# Side-chain changes in a minibinder against a DUSAM domain-containing protein

The starting design is a 65-residue helical minibinder that rests its second and third helices against a largely helical surface of its target, a DUSAM domain-containing protein from Myxococcaceae.

Starting binder: MTEEEIIEKDIEKIRELAKKLGLTEKEYEELKELYLLATGEESPSDALKKIIKMMKRLAKAKAAQ

Target, possibly one domain of the full protein: MSKTIDWGPIRALARRVLTEGERLALTRKEKALLKRTAAEVGISASEVGSALTTEEGALSLLQEESRRIRESTRRLMDALHRMYQHKDKGDFDSARQEMRDVLAVEVVPHYRAIAQGQLDAMAGEPQQGEREPGASTRAVLSRRTLLRLRGR

Predicted complex (target, then binder):
């Protein structure tokens, strides 16, 4: 079942044009794909409209879309990896900070939504202050209590 | 084996591991989506390794709750 975001078509176009040297013909389909992808990576409709007036502008748009997809995907994956490492250690402050750091620079709306969703999911987890001791103690106690019970 | 076939098999591995680890349907769907987004950036093998690590860490964190 297809996802709401599918980078396949734009990645294929970028490979053919930017790597294999095929000319960007700007067919109706190619223009529609460039417009759709631009919205998905946070490029304004105004910028797209200007870019598509020339072959050079359209090529630059394709390059920028490809760059944003590559950099944003790598940024999110690396940040999620670090976030989960922090969660495994019970360090929810650092885990939340990894997602806040993504949100500070990320322009890809779908990836912003992913980061925000993770941050929202951690809102009830331990943090500095009174709530953290209670939540952290309960979580840690539950794990330690379960392990001691199984071990005995 | 084609890249599409590899990805299909990897998705099944993610599904089966999510069930084994007791992850929710929402957690599974998010991890599958991340795998699919990442495979276009890096090889399916590298993407799968990262996702499996995330799944195991998520399950460990949930058990610590």
């Amino acid at each position: 079942m297809s996802k709401t975001i599918d980078w396949g078509p734009i990645r294929a176009l970028a490979r053919r044009v930017l790597t294999e040297g095929e000319r960007l013909a700007l067919t109706r389909k190619e223009k529609a794909l460039l417009k759709r992808t631009a919205a998905e990576v946070g490029i304004s409709a105004s910028e797209v409209g200007s870019a598509l007036t020339t072959e050079e502008g359209a090529l630059s748009l394709l390059q920028e879309e490809s760059r944003r997809i590559r950099e944003s995907t790598r940024r999110l994956m690396d940040a999620l990896h670090r976030m989960y490492q922090h969660k495994d250690k019970g360090d929810f402050d650092s885990a939340r900070q990894e997602m806040r750091d993504v949100l500070a620079v990320e322009v890809v709306p779908h990836y912003r939504a992913i980061a925000q969703g993770q941050l929202d999911a951690m809102a009830g987890e331990p943090q500095q202050g009174e709530r953290e001791p209670g939540a952290s103690t309960r979580a840690v106690l539950s794990r330690r209590t379960l392990l001691r019970l199984r071990g005995r | 084996m084609t890249e599409e076939e590899i990805i299909e098999k990897d998705i099944e591995k993610i599904r089966e591991l999510a069930k084994k680890l007791g992850l929710t349907e929402k957690e599974y769907e998010e991890l599958k989506e991340l795998y699919l987004l990442a495979t276009g950036e890096e090889s399916p093998s590298d993407a799968l390794k990262k996702i499996i690590k995330m799944m195991k860490r998520l399950a460990k964190a949930k058990a610590a709750q």

On binder helix 2, E33 hydrogen-bonds to target H110, L34 and A38 lie against target M77, and L37 sits against target W7 and Y111. In the following loop, E41 forms a salt bridge with target R74. Helix 3 brings K50 to target M77, M54 to target L80 and Y84, and R57 to Y84 as well. All structures and binding outcomes here are computed predictions, and none is measured.

## E33Q

The complex with the E33Q binder is predicted to be about as tight as the starting one. The glutamine gives up the hydrogen bond to target H110 and leans on target T4, while the pose shifts and binder L34 leaves target L80. That hydrogen bond seems dispensable, but with nothing gained, the starting design stays.

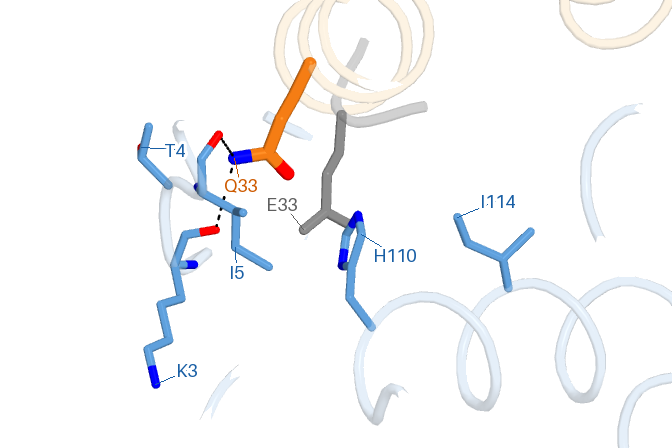
E33Q near target T4 and H110, with the old side chain gray, the new one orange and target residues blue. These views use one predicted model apiece and draw its polar contacts as dashes; the description keeps to bonds found in a majority of the models.

## L37D

In terms of predicted binding, L37D is a large step backward. The leucine lies against target W7 and Y111, and its backbone hydrogen-bonds to target R11, whereas the mutant cannot be placed reliably. A short, charged aspartate is probably a poor partner for these aromatic rings.

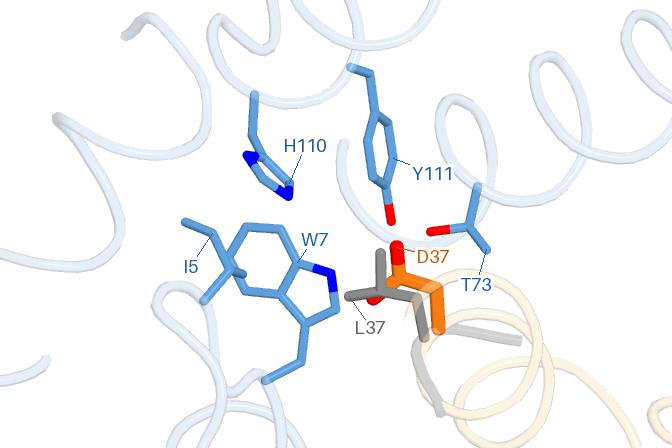
L37D laid onto the earlier pose, beside target I5, W7 and Y111.

## K50R

Introduced into this binder, K50R is expected to be neutral for binding. Arginine keeps the contact with target M77 and adds a salt bridge to target D78 as the pose shifts. Exposed ion pairs often barely repay the cost of displacing water, which may be the case here.

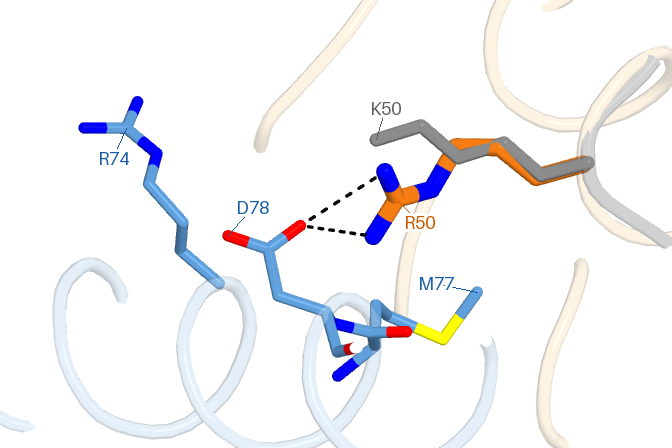
K50R with target R74, M77 and D78.

## E33L

From what the model says, E33L likely weakens binding severely. Leucine cannot reproduce the glutamate's hydrogen bond to target H110, and no dependable binding arrangement emerges. Since glutamine loses that bond harmlessly, the trouble is more plausibly the loss of polarity.

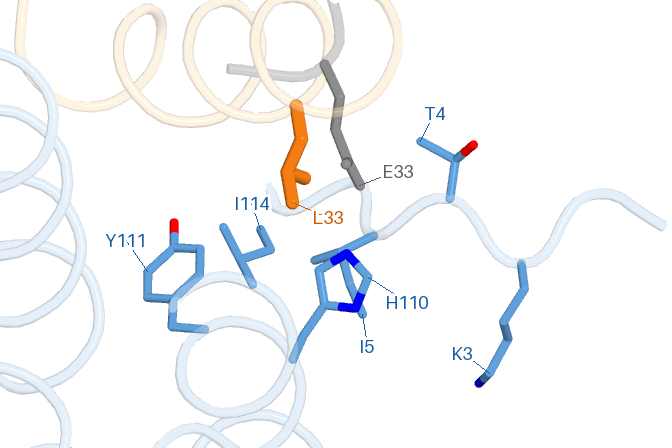
E33L among target T4, H110, Y111 and I114.

## L34P

The complex bearing L34P is predicted to be far looser than the starting one. The leucine covers target M77 and L80, but with proline the binder's position becomes uncertain. Proline offers less hydrophobic reach and lacks a backbone amide hydrogen, so both packing and helix 2 may suffer.

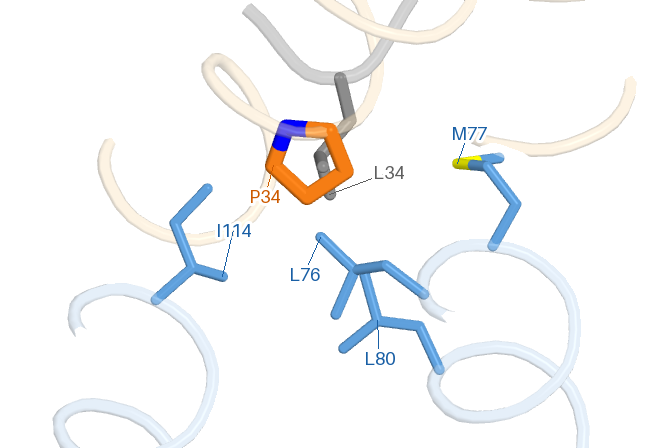
L34P facing target L76, M77 and L80.

## Q65V

For modelled binding, Q65V is neither a gain nor a loss. The pose moves, but neither side chain at the binder's C-terminus makes a lasting contact with the target, which probably explains the indifference.

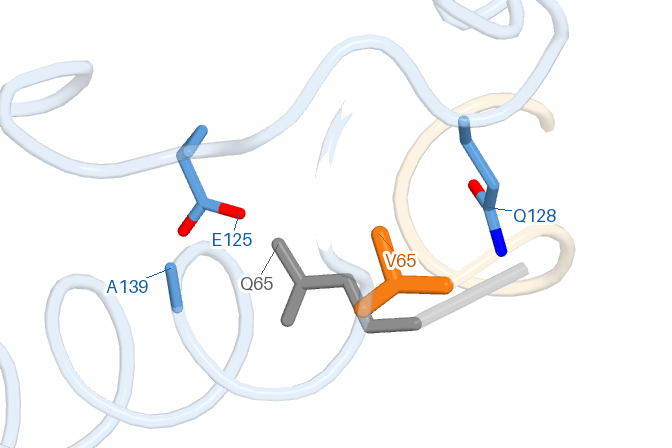
Q65V with target E125, Q128 and A139.

## E33F

Placed in this binder, E33F is a major setback for predicted binding. A ring replaces the carboxylate that bonds to target H110, and the model finds no convincing placement. Taken with leucine and glutamine, this suggests that the position needs a polar side chain, though not necessarily a charged one.

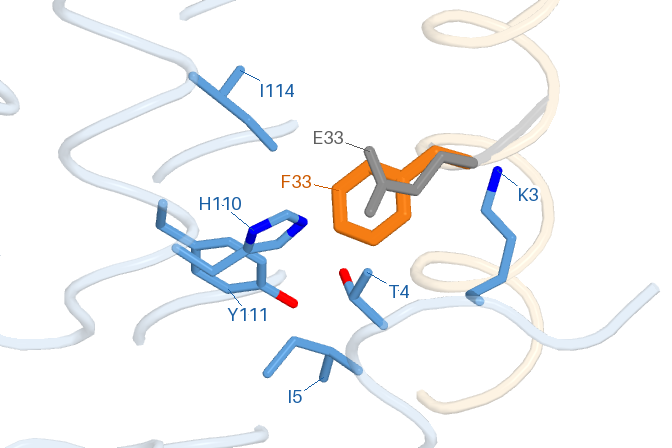
E33F laid onto the earlier pose, near target T4, H110 and Y111.

## L34G

According to the model, L34G likely diminishes binding greatly. Glycine has no side chain to set against target M77 and L80, and the mutant's pose is unresolved. Like proline, it is also a poor helix former, so lost packing and lost helix stability cannot be separated. The start remains the best design so far.

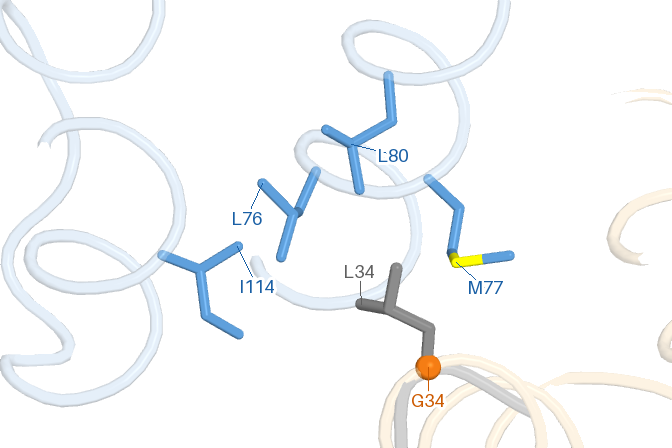
L34G laid onto the earlier pose, opposite target M77 and L80.

## R57H

The complex formed with R57H is predicted to be much tighter than the starting one. Arginine rests only on target Y84, whereas histidine touches Y84, Q85 and D88 and hydrogen-bonds to D88. The pose shifts, and binder K53 meets target H81. The compact ring seems to fit this stretch of helix while presenting a polar nitrogen to the aspartate. This mutant becomes the best design so far.

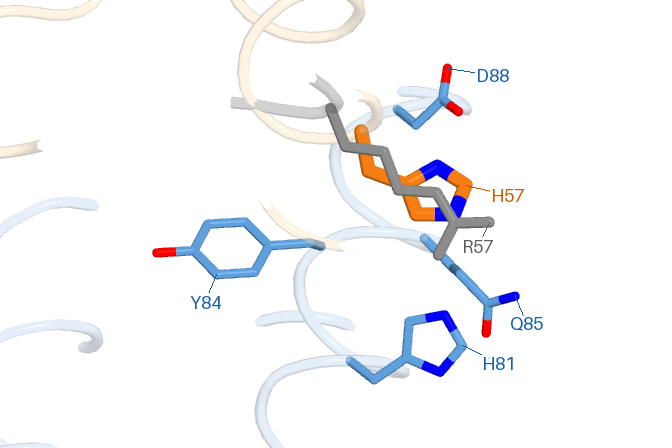
R57H alongside target H81, Y84, Q85 and D88.

## A38Y

In computed binding, A38Y improves on the best design so far, and it is kept. Both residues touch target M77, though the larger ring may cover it better. Elsewhere, binder E42 gains a salt bridge to target R74, while binder K50, K53 and H57 lose their packing against target M77, H81 and D88, respectively. With so much rearranged, the contacts point to no single cause.

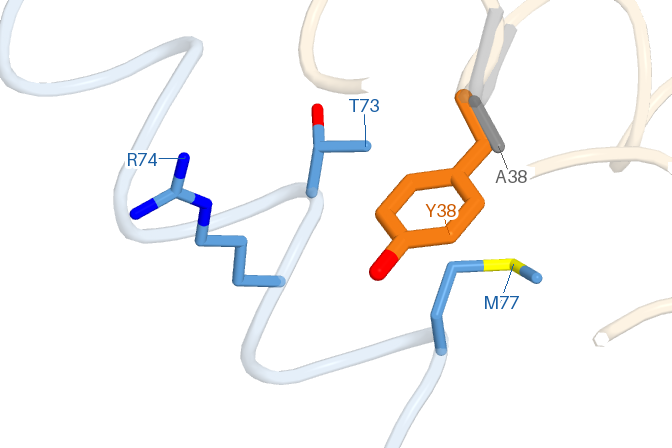
A38Y beside target T73, R74 and M77.

## E42Q

Added to the R57H/A38Y binder, E42Q is predicted to leave binding about the same, and it is not retained. The salt bridge to target R74 dwindles to a glancing contact. That ion pair therefore seems to contribute little, and is unlikely to explain the benefit of A38Y.

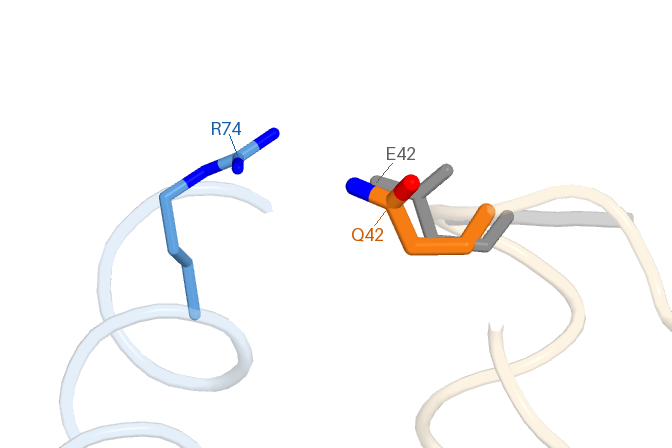
E42Q with target R74.

## Y38E

The model indicates that Y38E likely weakens binding, so tyrosine stays. Glutamate still reaches target M77, but a salt bridge that binder K50 now makes with target D78 is lost. A carboxylate probably suits the nonpolar methionine less well than an aromatic ring does.

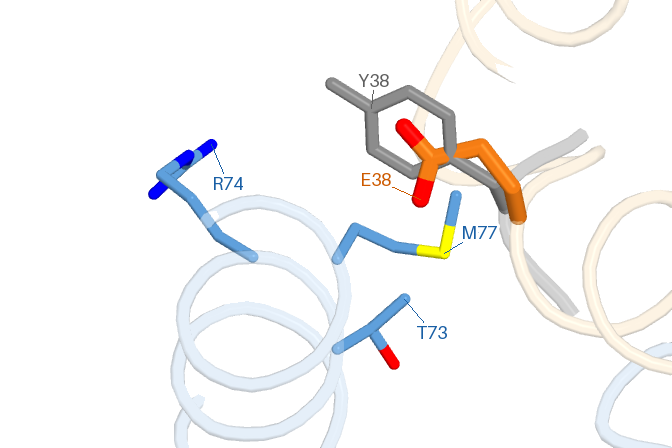
Y38E next to target T73, R74 and M77.

## K60R

With K60R, the complex is expected to be tighter than with the best design so far. Lysine merely rests against target D88, while arginine also forms a salt bridge with it, and binder H57 regains its packing there. The broad guanidinium group may engage the carboxylate more readily than lysine's amine can. The change is carried forward.

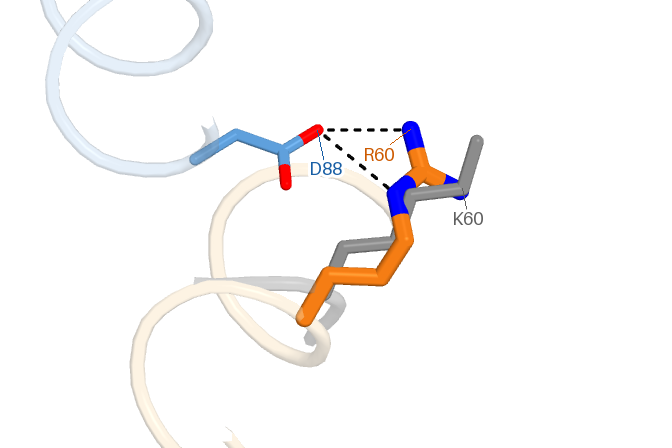
K60R with target D88.

## K50I

As far as predicted binding goes, K50I neither gains nor loses ground, and lysine stays. Isoleucine keeps the contact with target H81 but drops the salt bridge to target D78, while binder Y38 picks up target R74. Either the bridge is worth little or the new packing compensates.

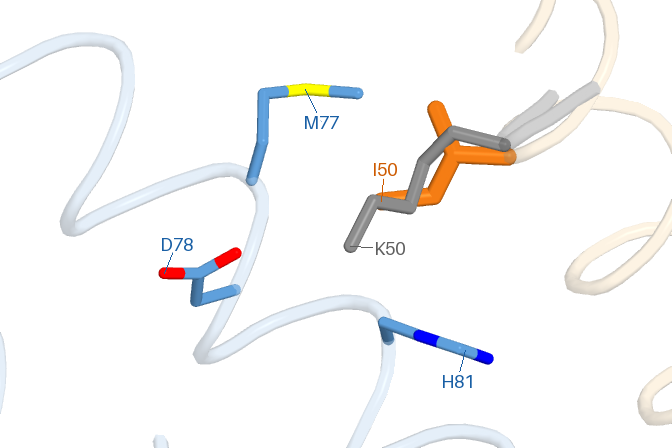
K50I near target M77, D78 and H81.

## K50R again

Introduced into the R57H/A38Y/K60R binder, K50R is again neutral for computed binding and is set aside. Arginine preserves lysine's contacts with target D78 and H81, adds a hydrogen bond to H81, and reaches target M77. Lysine, isoleucine and arginine fare alike, so the position appears tolerant.

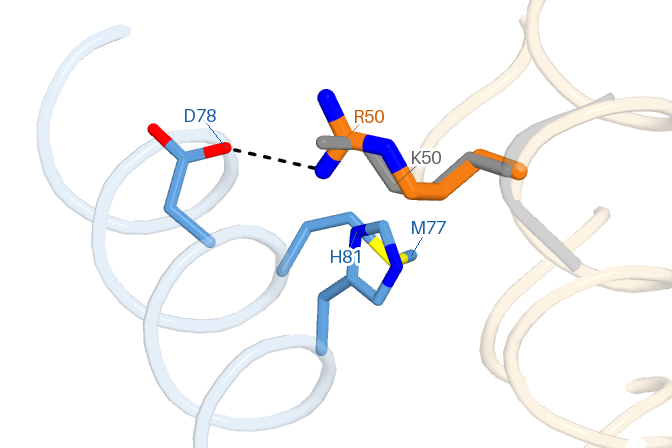
K50R alongside target M77, D78 and H81.

## L31F

By the model's account, L31F likely strengthens binding, and it joins the best design so far. Leucine makes no consistent contact with the target, but phenylalanine reaches from helix 2 to target Y84. Its ring plausibly extends the packing around a tyrosine that binder helix 3 already engages.

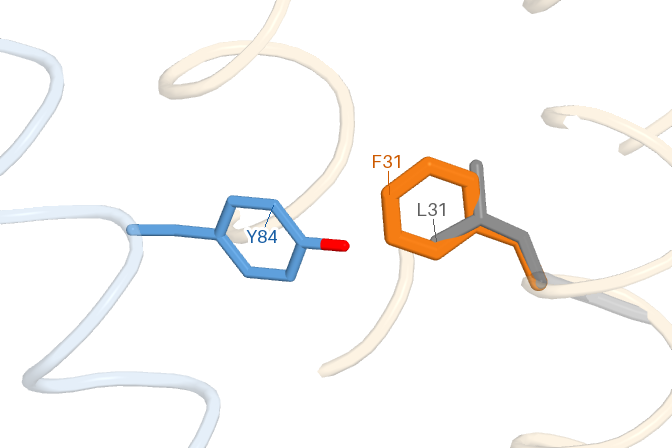
L31F with target Y84.

## H57I

The complex carrying H57I is predicted to be far looser than with the best design so far. Isoleucine still touches target Y84, Q85 and D88, and binder K53 regains target H81, but the hydrogen bond to D88 is gone. Packing alone seems insufficient. Since arginine also does much worse than histidine, the position probably needs a hydrogen-bonding group with suitable reach and geometry.

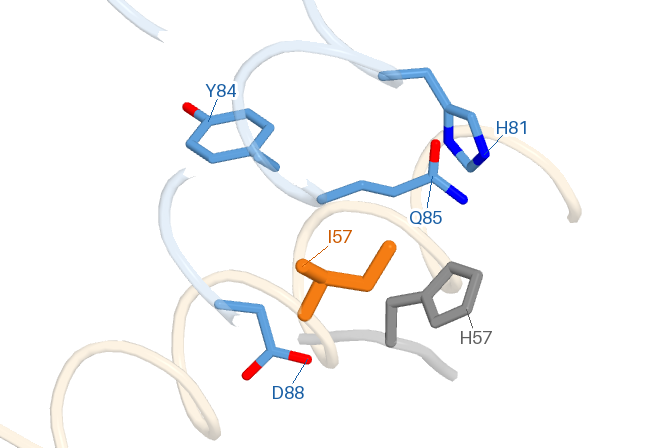
H57I among target H81, Y84, Q85 and D88.

## The resulting design

The best design overall is L31F/A38Y/R57H/K60R, which is predicted to bind far better than the start through a confidently modelled interface.

Its sequence: MTEEEIIEKDIEKIRELAKKLGLTEKEYEEFKELYLLYTGEESPSDALKKIIKMMKHLARAKAAQ

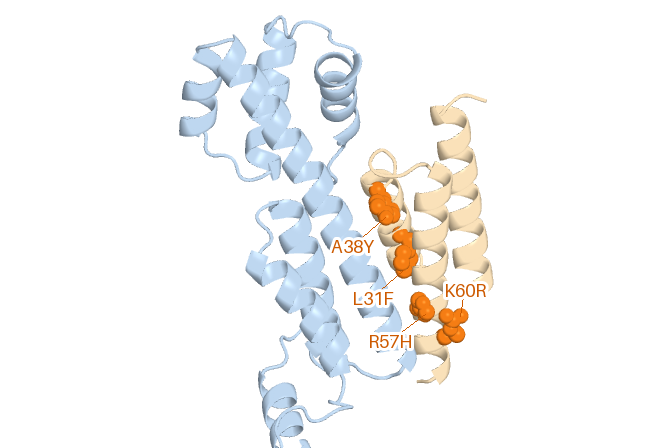
The whole final complex, with the target pale blue, the binder pale orange and the side chains of L31F/A38Y/R57H/K60R as orange spheres.

## What this target wants from a binder

The predictions favor hydrophobic packing along binder helix 2, combined with well-placed polar groups on helix 3. Leucine suits binder position 34, against target M77 and L80, and position 37, against target I5, W7 and Y111. Aromatic rings are favored at 38, on target M77, and at 31, on target Y84. Binder M54 and L58 also touch that tyrosine, although neither is varied here.

The most rewarding polar partner appears to be target D88, which takes a hydrogen bond from histidine at binder position 57 and a salt bridge from arginine at 60. By comparison, the salt bridges from positions 42 and 50 seem to matter little, as does the change at the C-terminus.

The predictions argue for keeping binder position 33 polar, with glutamate or glutamine, and for avoiding large hydrophobic residues there. They also disfavor proline or glycine at 34, acidic side chains at 37 or 38, and replacing the histidine at 57 with a residue that only packs.